# Shaping a nanobody against a Liquorilactobacillus RNA binding protein

A surface that mixes charges, hydrophobic side chains and exposed backbone poses an awkward chemical problem. A binder must cover the greasy parts while replacing the water it strips from every polar group. The site in this run, on an RNA binding protein from Liquorilactobacillus, was such a surface, and the binder was a nanobody. All structures and changes in binding described here were computed, and none was measured.

Target sequence: MQSEAVYQHFRSAEAPLIAEFSDLINQAADEYRPILTRFLDPRERFIIQSLLPSDSTVKFACWGVTEHAERQRGIFYPAYFVPQKSDFELALLQIHYPLKFAQLKHSQILGTILGNGLQRSVIGDIITDEQQWQVIVDQNIAVYLLDQIERIGRTKVKFEAVSLDQVLSPKIDWERLDISVLSWRLDAILAAVFHFSRKKAKELLAADKVQLNWMPLMRPDIQLKLQDILSIRGYGRFKIIETTGISKRGRIHLQVDVLRK

Starting nanobody: QVQLVESGGGLVQPGGSLRLSCAASGFFVRFRAISWVRQAPGEGFEWVSSILFRGRTTDGDSAKGRFTTSRDDAKNTLYLQMSNLQPEDTGVYYCATSDSGSPSLDYDSWGQGTQVTVSS

In silico complex, binder last:
């Protein structure tokens, strides 16, 4: 019953993730020691929190260096343990390149690292202030990256391990937008935010290009609520911040923050 | 480029054993999550087991108590030791990985598969 209820809450394709995290939780309990995870995305951290009731003897902490890091390493630990920053085994790599003559993109940096046979499980956030670039990685692979990557695209680069205190403050180009919609339906709000038809919104959903709170969706009639985050491949991401009113004709006025691609 | 090549399949009687191999190139197995996935005739893919960063293994229900996943970092090879095989274990066995590192069934790199047939 308990195992069945947990699996009914999650997609069947997520059974391997549930198994992985359950095993790590059990290992922390059984061996009475901290267990460090790979880098976790927001969905994976949500799954973990669902697996750890509030009275659990195993605690969970995570960290990704920046305040709002998307990718974070976690530690499952017994109550005696107090996680320190060094326990997360993170390295910060500065990317040196000819700023005056070249521009780098997030996708180029990630693609180069993955092209060296690495996996997102050892790669944290790629951070920029619009000119400089950094990447957070598993400490154990930092030396490999320093030695192996000399180019990103056609641009000659040099990776350097720097203190975590030198992390950049990300430039976040979130735009505050006011929209007016007739309903809380996903397809209506998505269409309003990105200025396309509800037919286009339904096509993106059918093409598996839309995630709600980091979970893939296929239903255009899902009702959104405050603080929901949608990610749309090819267009960007938005978060529903607050209701600013209802018109006399019944239209709902919303404030959203949008991060355009 | 990530490449995976399975071998070691064959015909075995119920209760028998087989050892599958997955030779990897283009990456270091010690730095990637790699999964064994199988497909019975006319069925969808079933996750069998995964080996994770630092060598931790995680088993699906069908593998627990019967299958052991291991790796040899020097040979860059993953193994699946199968014991007490039954006819329902018949299928094509793949090793698979993804750039995401999630052990979900959304793998972007697959081997060609190796056939395991369990029949008397």

Residues are numbered sequentially along each chain, without an antibody numbering scheme. Each candidate was compared with the parent sequence, meaning the best design up to that point.

In the starting model, the binder's CDR1 and CDR3 loops met the target loop around Gly117 to Arg120. CDR2 and framework residue Trp47 lay against the target helix bearing Pro16, Ala19 and Glu20.

## CDR3 and the target's Gln119 loop

Swapping in D99W+S100T gave a weaker predicted binder. The binder's Asp99 had rested against target Leu114 and shared a backbone hydrogen bond with Arg120, while Ser100 had only grazed that loop. The candidate could not be placed reliably on the target, so its contacts offered no explanation, and the mutations were dropped.

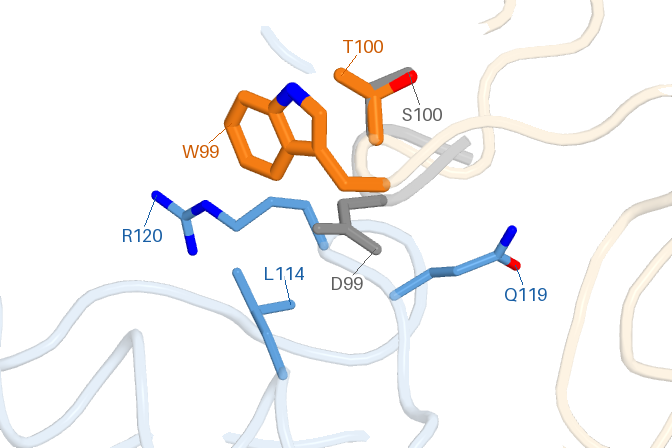
D99W+S100T near target Leu114, Gln119 and Arg120, with old side chains in gray, new ones in orange and target residues in blue. Here and below, any dashes link polar atoms that lie close in one sampled model; the text goes by what most predictions agree on, which may be fewer bonds.

The outcome of T97F+S98R was a large predicted loss of binding. Binder Thr97 and Ser98 had both hydrogen-bonded to target Gln119, the latter through backbone. No dependable model of the new complex emerged. Phenylalanine lacks threonine's hydroxyl and both replacements are bulky, so they may have disrupted the fit around Gln119.

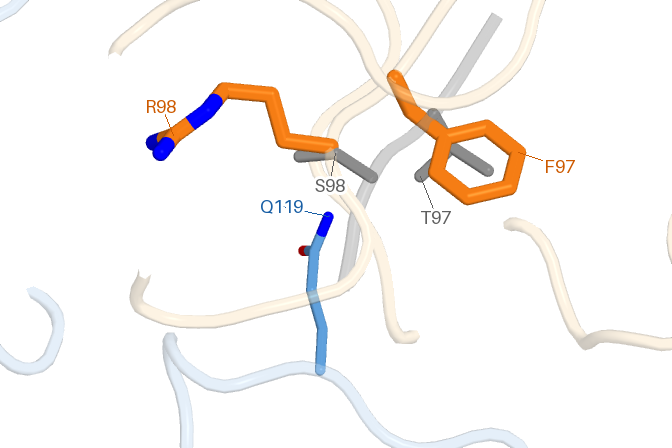
T97F+S98R beside target Gln119.

S102L, further along CDR3, was predicted to disfavor binding strongly. Binder Ser102 had lain just within reach of target Leu17, Arg38 and Glu44, and the candidate's position on the target was uncertain. A larger, nonpolar side chain plausibly fitted poorly beside those charges. The starting design remained the parent sequence.

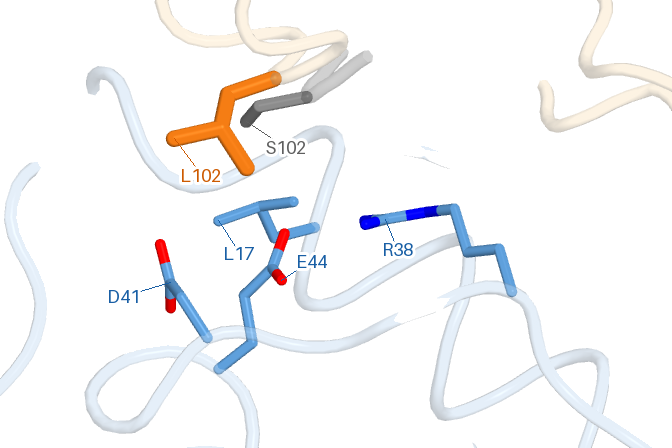
S102L among target Leu17, Arg38, Asp41 and Glu44.

## The target helix from Ala13 to Asp23

Set against the parent sequence, T58I+P103L+L105M was superior in predicted binding. Binder Ile58 kept threonine's contacts with target Ala19 and Glu20 and also reached Asp23. Leu103 lay against Pro16 and Glu20, where proline had touched Pro16 and Leu17. Met105 settled against Ala13 and Pro16 and made a backbone hydrogen bond with Ala13, which leucine had only brushed.

Elsewhere, binder Arg56 traded its contact with target Leu24 for a salt bridge to Asp23, and Ser102 gained a hydrogen bond to Glu44. Fuller nonpolar coverage of the helix probably helped, though no single mutation could be credited. All three were carried forward.

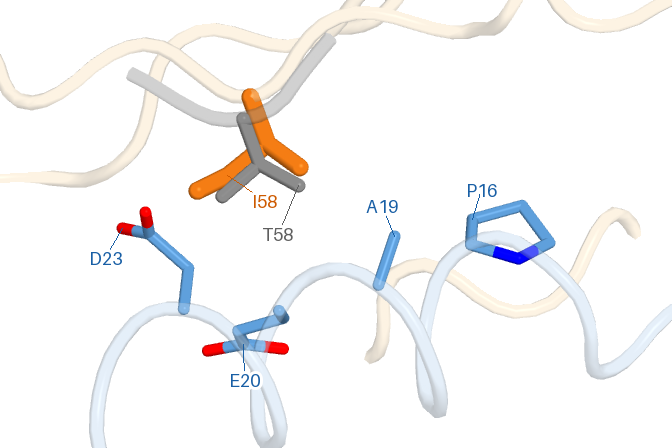
T58I beside target Pro16, Ala19, Glu20 and Asp23.

## CDR1, CDR2 and the target's loops

For R32W, the model indicated improved binding. Binder Arg32 had leaned on target Gln119. Tryptophan kept that contact, added Leu118 and hydrogen-bonded to the backbone of Gly117. An indole offers a broad face and a hydrogen bond donor, which likely suited this partly greasy, partly polar loop. Although the binder's Arg56 lost its bond to Gln27 and its Asp99 left Leu114, R32W joined the parent sequence.

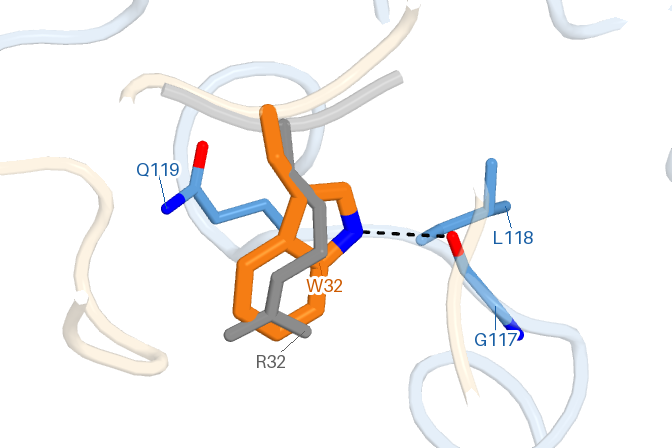
R32W against target Gly117, Leu118 and Gln119.

With F53Y+D99Y+S104T swapped in, the nanobody ended up a stronger predicted binder. Its Phe53 had by then no stable contact, whereas Tyr53 lay against target Thr37 and Arg38 and hydrogen-bonded to their backbone and to Arg73. The added hydroxyl probably gave the ring a foothold in polar surroundings.

Binder Tyr99 kept the backbone bond to target Arg120 and regained Leu114, position 104 shifted from Leu17 to Ala13, and Trp32 closed onto Gly117. The three mutations were kept together, their separate contributions unknown.

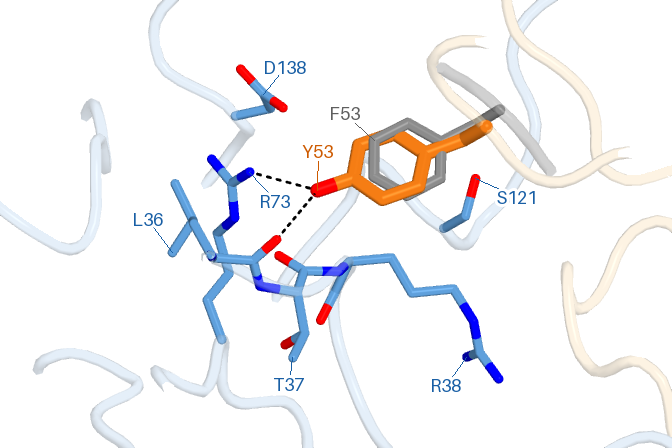
F53Y among target Leu36, Thr37, Arg38, Arg73, Ser121 and Asp138.

The predicted result of F28I was a loss of binding. Binder Phe28 had only skimmed target Gly117 and Tyr144, while isoleucine made a backbone hydrogen bond with the first and rested against the second. These apparently closer contacts did not explain the loss, and phenylalanine stayed.

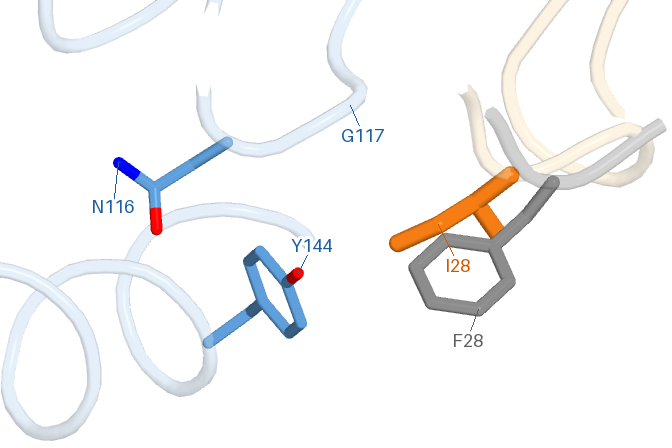
F28I near target Asn116, Gly117 and Tyr144.

## CDR2 and CDR3 among the target's charged residues

Within CDR2, R56K+I58L was predicted to disfavor binding. Binder Lys56 preserved the salt bridge to target Asp23 but lost arginine's contact with Gln27. Leu58 touched the same helix residues as isoleucine. Arginine's longer reach or isoleucine's branching may have mattered, and neither mutation was kept.

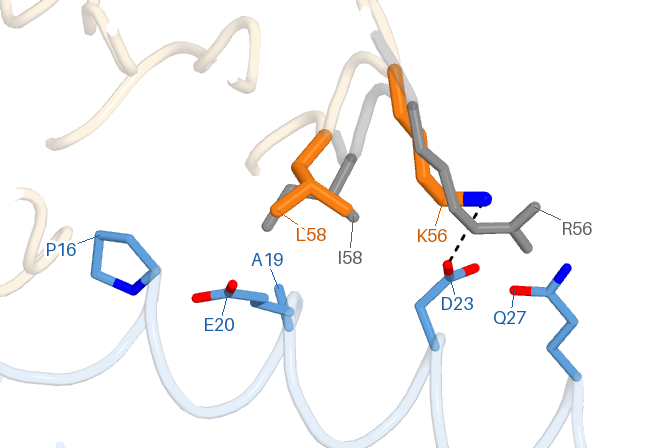
R56K+I58L along target Pro16, Ala19, Glu20, Asp23 and Gln27.

Compared with the parent sequence, R54Q+G101T was far inferior in computed binding. Binder Arg54 had formed salt bridges with target Glu89 and Asp138 while sitting near the like charge of Arg73. Glutamine gave up those bridges and scarcely reached Leu36 and Arg73.

Binder Thr101 replaced a glycine that had hardly met the target, hydrogen-bonding to Arg38 and Arg71 and pressing against Arg120 and Ser121. Contacts also shifted at binder Trp32, Trp47, Arg56 and Ile58. The new side chain may have displaced the binder, but the two effects could not be separated, and the candidate was discarded.

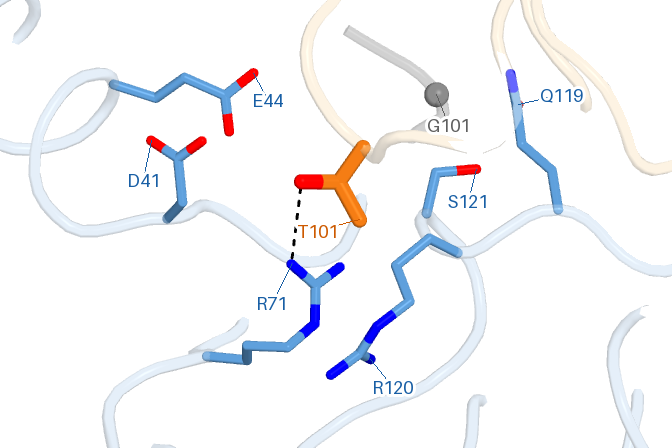
G101T among target Asp41, Glu44, Arg71, Gln119, Arg120 and Ser121.

The model's verdict on Y99D+G101E was severely impaired binding. The pair removed the binder's Tyr99 ring from target Leu114 and put two negative charges into CDR3. With no trustworthy structure for the candidate, the cause stayed open and the parent sequence stood.

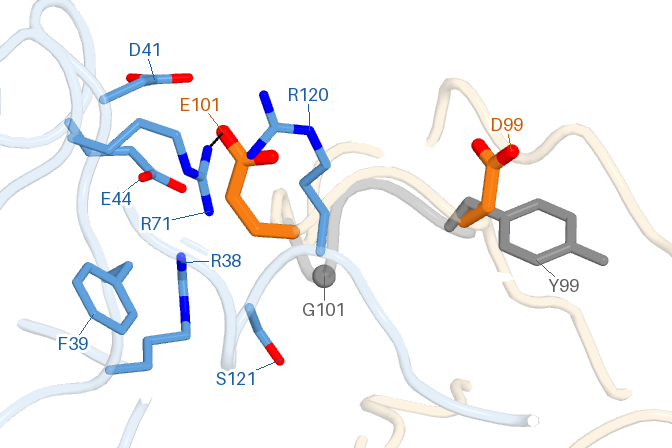
Y99D+G101E with target Arg38, Phe39, Asp41, Glu44, Arg71, Arg120 and Ser121.

Swapping in Y53R+S100I+L103Y left a much weaker predicted binder. Arginine replaced the binder's hydrogen-bonding Tyr53 near positively charged target Arg38 and Arg73. Isoleucine enlarged the lightly touching Ser100, and tyrosine replaced Leu103 against Pro16 and Glu20. Repulsion or crowding could have contributed, but the binding geometry was unresolved. None was retained.

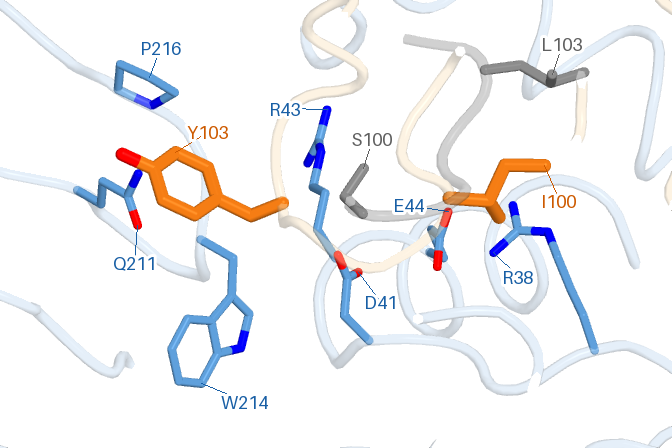
S100I+L103Y, with the variant laid onto the earlier design's pose, and target Arg38, Asp41, Arg43, Glu44, Gln211, Trp214 and Pro216.

The outcome of G101E alone was a large predicted loss of binding. Where the binder's glycine had made only glancing contact, glutamate formed a salt bridge with target Arg71 but also approached the negative Asp41 and Glu44. Binder Thr97 lost its hydrogen bond to Gln119, Phe27 left Gly117 and Tyr99 left Leu114, while contacts along the helix grew.

This mutation was thus harmful without Y99D. Since neutral threonine had also appeared in a poor candidate, limited room or a need for glycine's flexibility may have mattered alongside charge. Gly101 stayed.

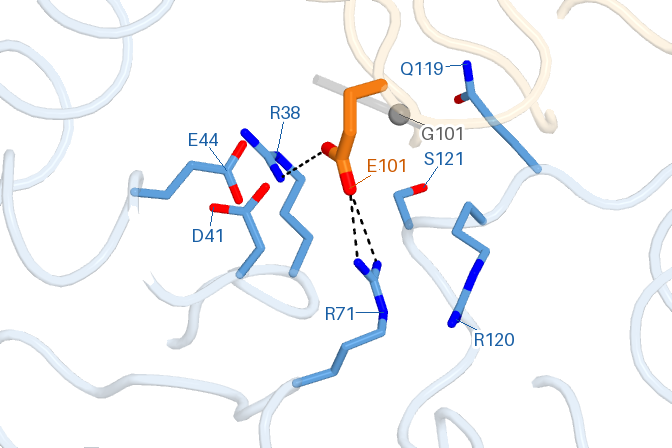
G101E among target Arg38, Asp41, Glu44, Arg71, Gln119, Arg120 and Ser121.

## CDR1 and CDR2 across the site

W32E+A33N+I58Y was predicted to disfavor binding heavily. It removed the binder's indole from target Gly117 to Gln119, enlarged Ala33 at its backbone bond to Gln119, and put a bulky ring at position 58 facing the helix. The candidate found no convincing placement and was dropped, without showing which mutation was responsible.

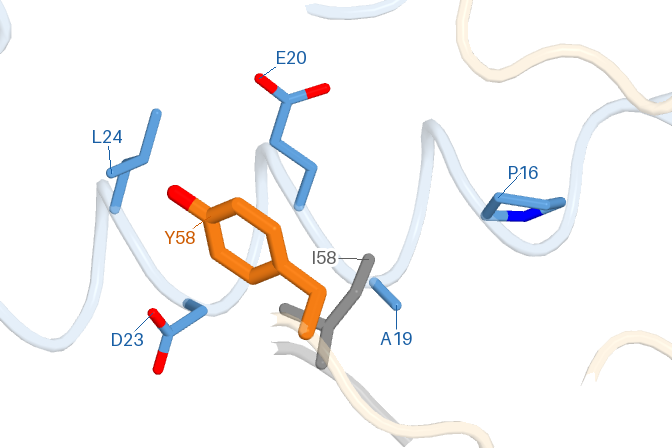
I58Y beside target Pro16, Ala19, Glu20, Asp23 and Leu24.

Against the parent sequence, L52T+R54L was superior in predicted binding. Binder Thr52 largely withdrew from target Glu20, which leucine had contacted. Leu54 rested against Arg38, giving up arginine's salt bridges but also its repulsion with Arg73. Glutamine had removed that charge too, so those bridges were evidently not the whole story, and leucine's nonpolar contact may have helped.

In CDR1, Phe28 gained contact and a backbone hydrogen bond with target Gly117, and Phe31 reached Tyr144. Binder Trp32 loosened against Gly117, and Arg56 lost its bridge to Asp23 and its close contact with Gln27. Both mutations were carried forward.

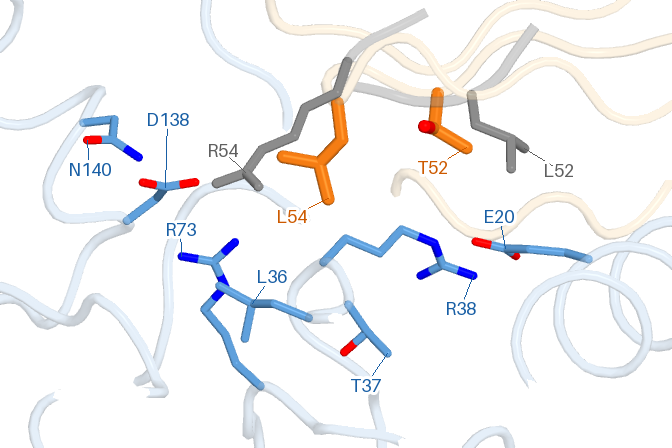
L52T+R54L with target Glu20, Leu36, Thr37, Arg38, Arg73, Asp138 and Asn140.

## The whole interface

The best design carried R32W+L52T+F53Y+R54L+T58I+D99Y+P103L+S104T+L105M. It was predicted to bind far better than the start, with a confidently modelled interface.

Final nanobody: QVQLVESGGGLVQPGGSLRLSCAASGFFVRFWAISWVRQAPGEGFEWVSSITYLGRTIDGDSAKGRFTTSRDDAKNTLYLQMSNLQPEDTGVYYCATSYSGSLTMDYDSWGQGTQVTVSS

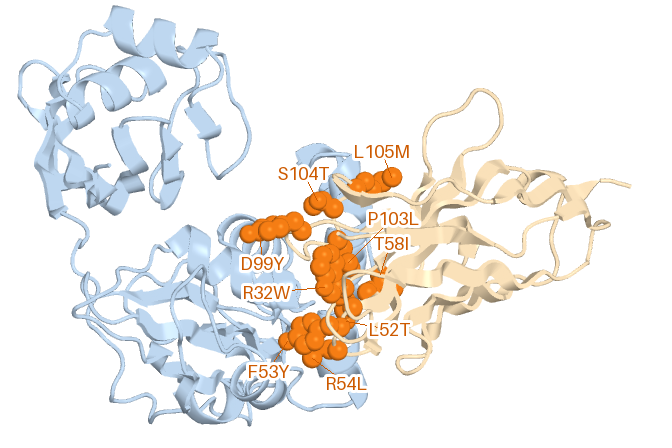
The final complex, with the target in pale blue, the binder in pale orange and side chains that differ from the start as orange spheres.

The predictions favored a binder anchored on the target's Gly117 to Ser121 loop. Aromatic residues at binder positions 27, 28, 31 and 32 covered Gly117, Leu118 and their surroundings, with Trp32 the one gain shown in isolation. Small Ala33, Thr97 and Ser98 hydrogen-bonded to Gln119, and Tyr99 and Ser100 paired with the loop's backbone.

Along the target helix, the models favored nonpolar coverage from binder Trp47, Ile58, Leu103 and Met105, with Arg56 reaching Gln27. Near target Arg38 they favored the uncharged Tyr53 and Leu54, the tyrosine ending up hydrogen-bonded to Asp138.

The predictions argued against glutamate at binder position 101, leucine at 102 and isoleucine at 28 and, less directly, against enlarging positions 97, 98 and 100. Above all, they favored keeping Gly101 and Ser102 small beside the target's mixed charges, where even a new salt bridge accompanied much weaker computed binding.